Client: My target is a bacterial anti-sigma factor antagonist: MIEFNQESRDGVVVLTVKGRLDAVAAPELRPTIDQLVADKQKWVVFDLHELQMIDSSGVGAIVSLFKRLRMIGGDVKIACLTGQPKEIFRLLRLDRAFDIYDALDTAIAKLKK

My starting nanobody is: QVQLVESGGGLVQAGGSLRLSCTASGYTFRFSTMAWYRQAPGKERELVAAINIFGLTDYADSVKGRFTISRDNTKNTVSLQMDSLKPEDTAVYYCNALLVNLRRLEAKAFWGQGTQVTVSS

How does it sit on the target?

Consultant: All structures and binding effects here are predictions, not measurements. Numbering runs sequentially along each chain, not by an antibody scheme.

In the binder's CDR2 loop, Phe54 and Leu56 lie around target Val63, Asn52 hydrogen-bonds to the backbone of target Leu92, and Asp58 forms a salt bridge with target Arg96. Binder Thr33 and Ala50 rest against target Arg93. From CDR3, Val100, Leu102 and Leu105 gather around target Leu91.

Client: Does mutating binder Leu102 to Ala reduce affinity for the target?

Consultant: Yes, predicted affinity decreases. Leucine touches target Ser56, Ile88, Leu91 and Leu92. Alanine is probably too short to cover this mostly greasy patch, though the variant has no reliable pose to confirm that.

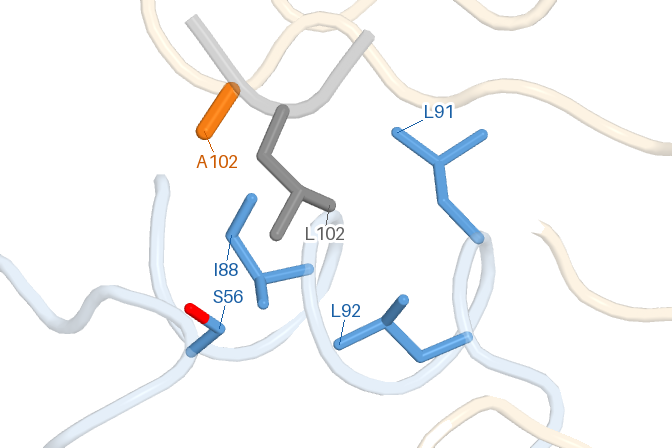
Leu102 to Ala near target Ser56, Ile88, Leu91 and Leu92, with the old side chain gray, the new one orange and target residues blue. Here and below, any dashes link polar atoms that lie close in one sampled model; the text goes by what most predictions agree on, which may be fewer bonds.

Client: True or false: the Leu105 to Phe variant would outperform the running best.

Consultant: False, it is predicted to fall far short. Leucine fits against target Gln84, Glu87, Ile88 and Leu91, while the variant cannot be placed with confidence. A rigid ring may be too bulky here.

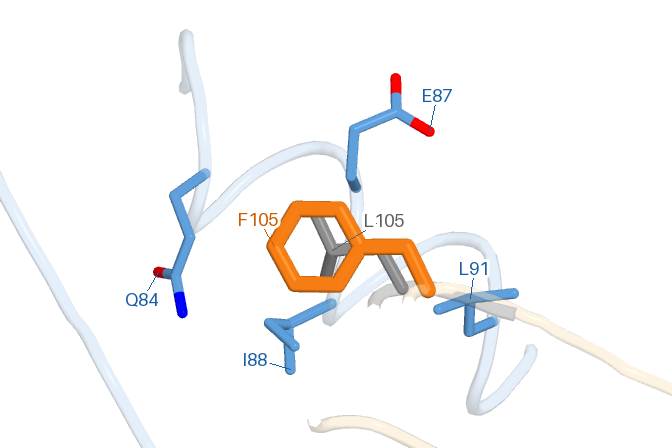
Leu105 to Phe beside target Gln84, Glu87, Ile88 and Leu91.

Client: Is Phe54 to Ile an improvement or a regression?

Consultant: A large predicted regression. The ring lies on target Val59, Gly60 and Val63, and the residue's backbone hydrogen-bonds to target Lys67. Isoleucine leaves the pose uncertain, suggesting that a branched hydrophobic group cannot replace a flat one.

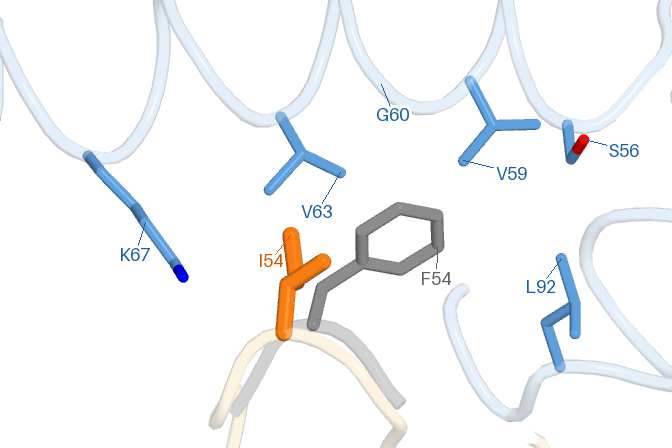
Phe54 to Ile, laid onto the earlier pose, near target Val59, Gly60, Val63 and Lys67.

Client: Where does Phe29 to Gly land relative to the running best?

Consultant: Above it in predicted binding, so it carries forward. Neither residue at this CDR1 position holds a steady target contact. Elsewhere, binder Asp58 gains a salt bridge to target Arg93, and binder Phe54 loses touch with target Gly60. The benefit may be indirect, through how the loops settle.

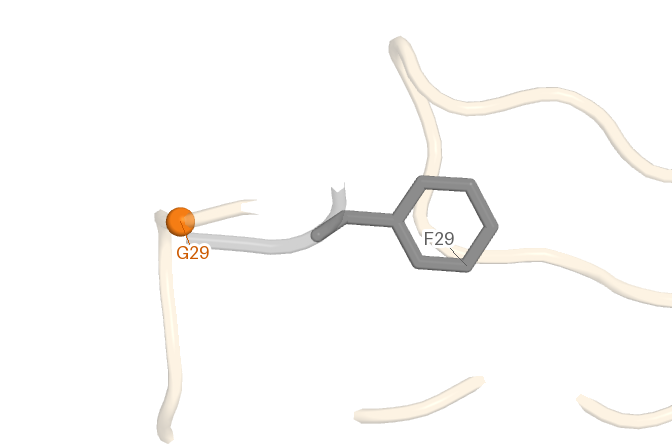
Phe29 to Gly, with no target residue close enough to draw.

Client: Does Ser32 to Ala reduce the binder's affinity?

Consultant: No, computed affinity increases, and Ala32 joins Gly29 in the running best. Both serine and alanine only graze target Leu92, so the contacts do not explain the gain.

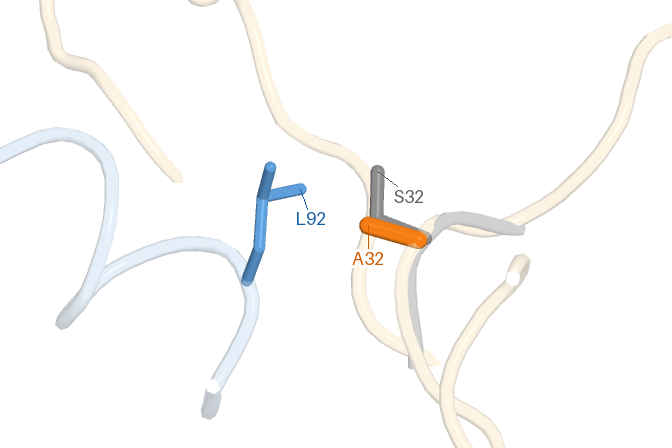
Ser32 to Ala beside target Leu92.

Client: True or false: Phe54 to Asp with Leu105 to Phe would outperform the running best.

Consultant: False, it is expected to underperform, and the binder sits differently. Position 54 trades target Val59, Val63 and Lys67 for a salt bridge with Arg93. Position 105 moves from target Glu87, Ile88 and Leu91 to Lys67, Arg70 and Phe98. The new contacts apparently fail to compensate for the old.

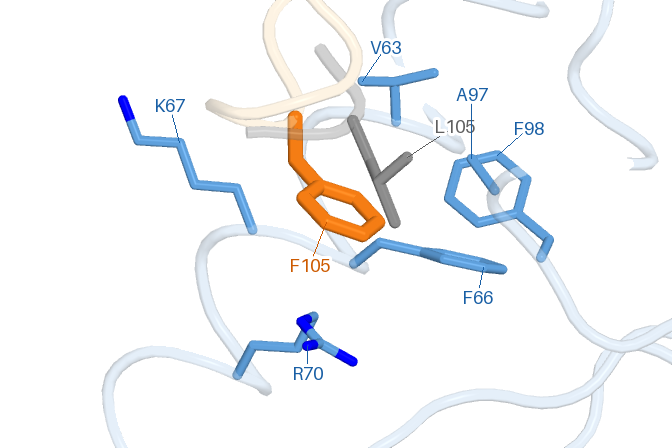
Leu105 to Phe, with the old binder laid onto the new pose, near target Lys67, Arg70 and Phe98.

Client: Is Ala32 to Lys with Phe54 to Gln an improvement or a regression?

Consultant: A predicted regression, again with a changed pose. The long lysine reaches target Leu92 and Arg93, but polar glutamine makes no lasting contact. Losing the ring may be the cost, though this step cannot separate the mutations.

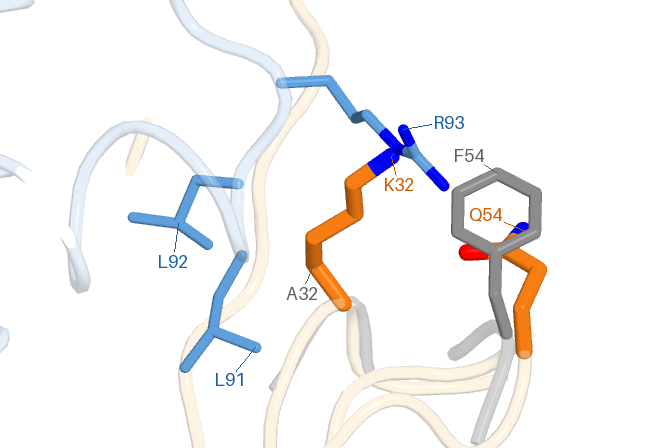
Ala32 to Lys and Phe54 to Gln, with the old binder laid onto the new pose, near target Leu91, Leu92 and Arg93.

Client: Where does Leu105 to Asp land?

Consultant: Far below the running best in the predictions, with no dependable pose. Aspartate would bring a negative charge near target Glu87 and strip hydrophobic cover from Ile88 and Leu91, both plausible penalties.

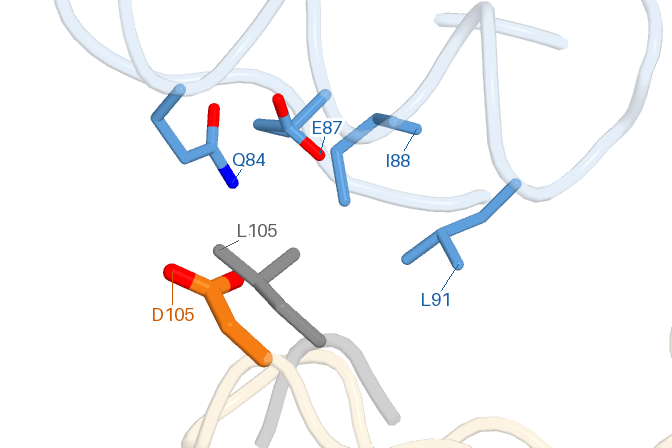
Leu105 to Asp beside target Gln84, Glu87, Ile88 and Leu91.

Client: Does Phe54 to Leu reduce affinity?

Consultant: Yes, modelled affinity drops sharply, and no clear pose emerges. Leucine is hydrophobic, like isoleucine, so the surface at target Val59 and Val63 seems to need the ring's shape too.

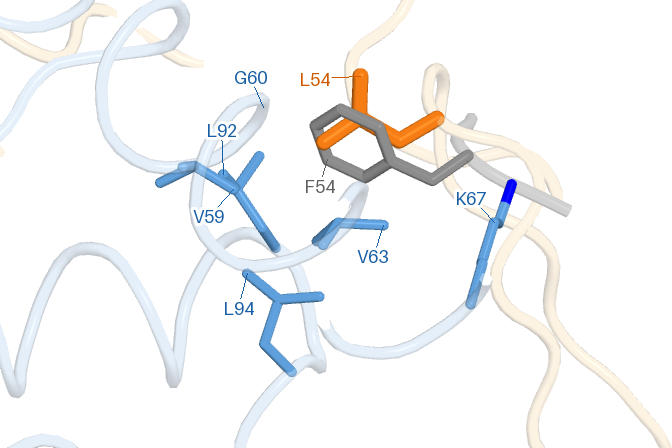
Phe54 to Leu near target Val59, Val63 and Lys67.

Client: True or false: Thr33 to Asp with Phe54 to Met would beat the running best.

Consultant: False, it is predicted to do far worse. Aspartate could in principle pair with target Arg93, which threonine touches, but no trustworthy pose supports that. Flexible methionine also replaces the ring, so either mutation could be responsible.

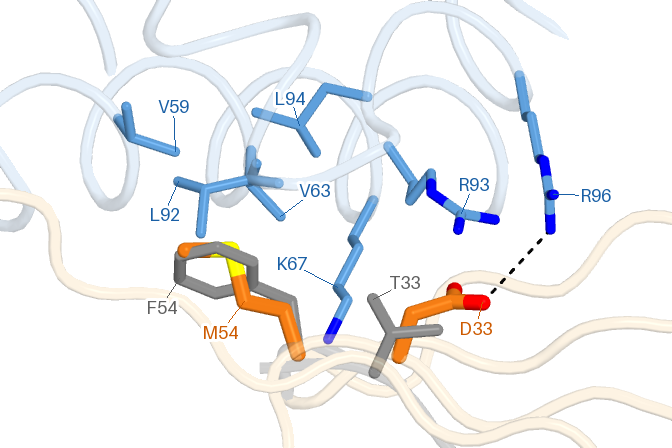
Thr33 to Asp and Phe54 to Met near target Val59, Val63, Lys67 and Arg93.

Client: Is Asp58 to Gln with Leu105 to Thr an improvement or a regression?

Consultant: A large computed regression. Neutral glutamine still touches target Arg96 but loses the salt bridges to it and Arg93. The smaller threonine keeps target Glu87 and Leu91 but loses Ile88. Binder Ala50 also parts from target Arg93. Lost charge pairing and thinner packing may both contribute.

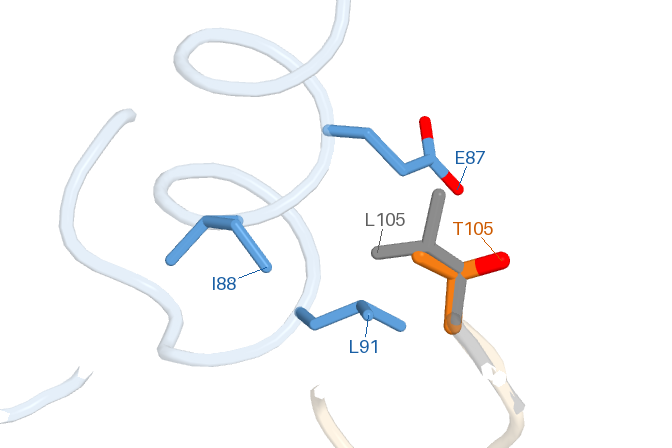
Leu105 to Thr beside target Glu87, Ile88 and Leu91.

Client: Where does Val100 to Tyr land relative to the running best?

Consultant: Far below it in expected binding. Compact valine rests on target Leu91, whereas the variant finds no convincing placement. Tyrosine may crowd that spot.

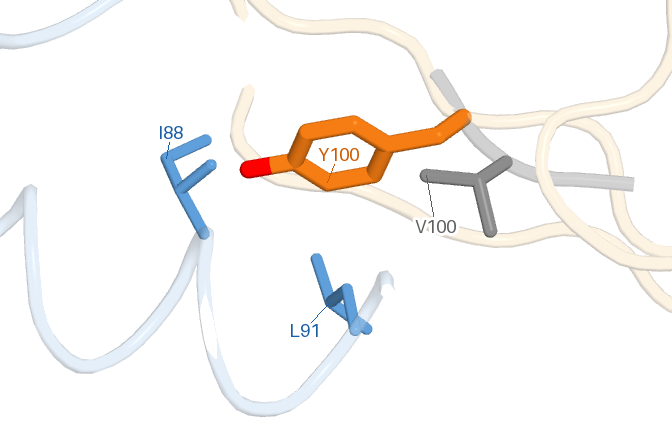
Val100 to Tyr beside target Ile88 and Leu91.

Client: Does Gly55 to Phe reduce affinity?

Consultant: No, predicted affinity holds about steady. Either residue merely brushes target Lys67, so the ring seems tolerated without adding useful contact. The running best keeps glycine.

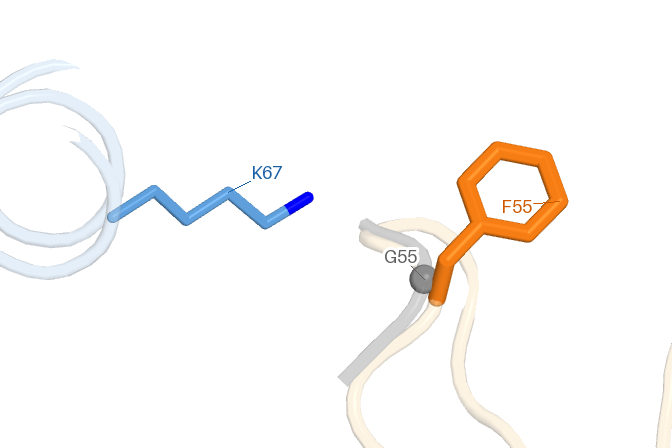
Gly55 to Phe beside target Lys67.

Client: True or false: Asp58 to Ser would outperform the running best.

Consultant: False, its modelled binding is far weaker. Serine stays against target Arg96, but the salt bridges to Arg93 and Arg96 vanish, and binder Ala50 again leaves target Arg93. This lone mutation echoes the step with glutamine at 58, suggesting that the negative charge matters.

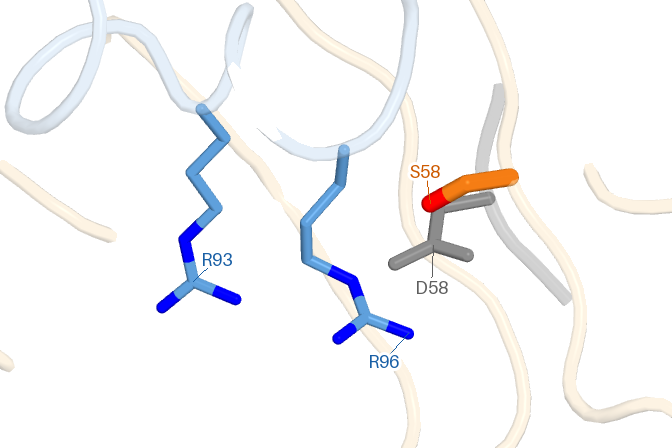
Asp58 to Ser beside target Arg93 and Arg96.

Client: Is Leu56 to Phe with Glu106 to Thr an improvement or a regression?

Consultant: A predicted improvement, and both carry forward. Phenylalanine keeps leucine's contacts with target Val63, Phe66, Lys67 and Ala97 and adds Leu94, which binder Phe54 now reaches too. Position 106 only skims target Leu91 either way. Fuller hydrophobic packing is a plausible reason, but neither mutation is tested alone.

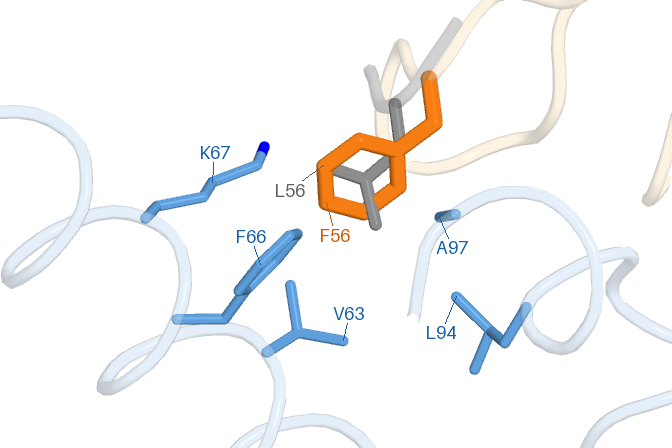
Leu56 to Phe among target Val63, Phe66, Lys67, Leu94 and Ala97.

Client: Where does Phe54 to Gly with Leu102 to Lys land?

Consultant: Far below the running best, by prediction, with its placement unresolved. Glycine removes the ring from target Val59, Val63 and Leu94, while lysine puts a charge where leucine meets target Ile88, Leu91 and Leu92. Both hydrophobic patches probably suffer.

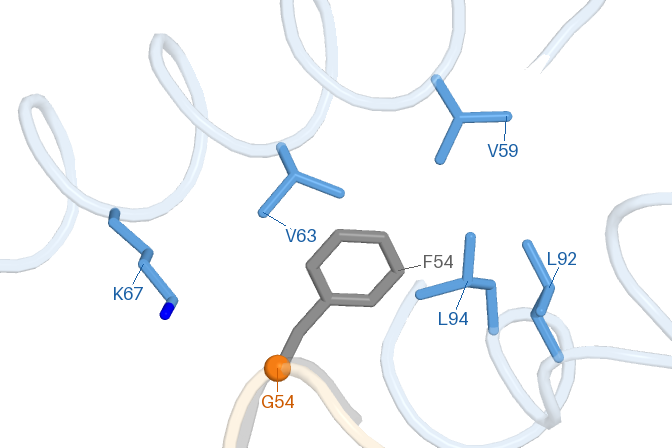
Phe54 to Gly, laid onto the earlier pose, near target Val59, Val63, Lys67 and Leu94.

Client: Does Ala50 to Pro with Phe56 to Met reduce affinity?

Consultant: Yes, computed affinity falls steeply. Methionine keeps most of the ring's contacts, exchanging target Lys67 for Phe98. Proline still touches target Arg93, but that arginine loses its salt bridge with binder Asp58 and gains a hydrogen bond from binder Tyr37. The lost bridge, the lost ring or backbone strain from proline could each contribute.

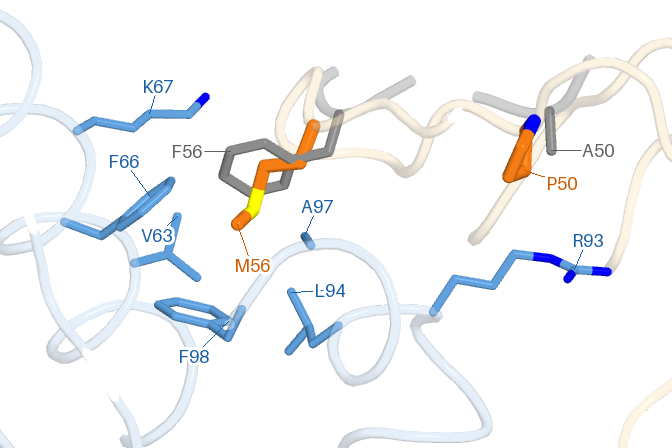
Ala50 to Pro and Phe56 to Met near target Phe66, Lys67, Arg93 and Phe98.

Client: Which design is best overall?

Consultant: The one combining Phe29 to Gly, Ser32 to Ala, Leu56 to Phe and Glu106 to Thr. It is predicted to bind far better than the start, with a confidently modelled interface.

Its sequence is: QVQLVESGGGLVQAGGSLRLSCTASGYTGRFATMAWYRQAPGKERELVAAINIFGFTDYADSVKGRFTISRDNTKNTVSLQMDSLKPEDTAVYYCNALLVNLRRLTAKAFWGQGTQVTVSS

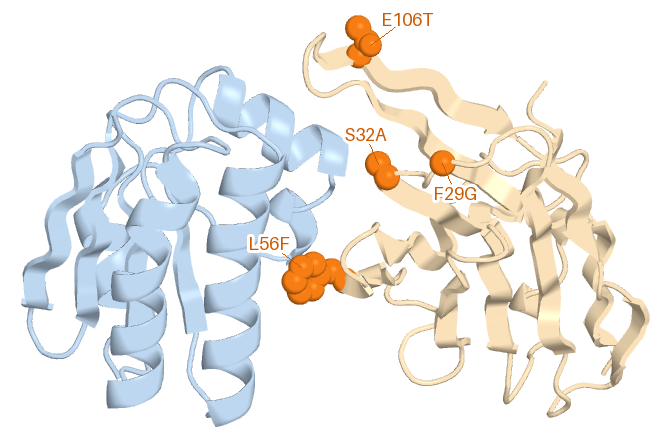
The final complex, with the target pale blue, the binder pale orange and side chains that differ from the start as orange spheres.

Client: What does this target want from a binder?

Consultant: The predictions favor aromatic rings in CDR2 against the patch around target Val63 and Leu94. Every variant replacing binder Phe54 fares worse, even with another hydrophobic residue. Binder Phe56 also looks favorable, though only paired mutations support it.

They favor a negative charge at binder position 58, facing target Arg93 and Arg96, and aliphatic side chains in CDR3, with Val100, Leu102 and Leu105 around target Leu91. Small residues at binder positions 29 and 32 help for less clear reasons.

On the binder, they argue against removing the ring at 54, neutralizing 58, shortening 102, placing bulky rings at 100 or 105, or putting an acid at 105.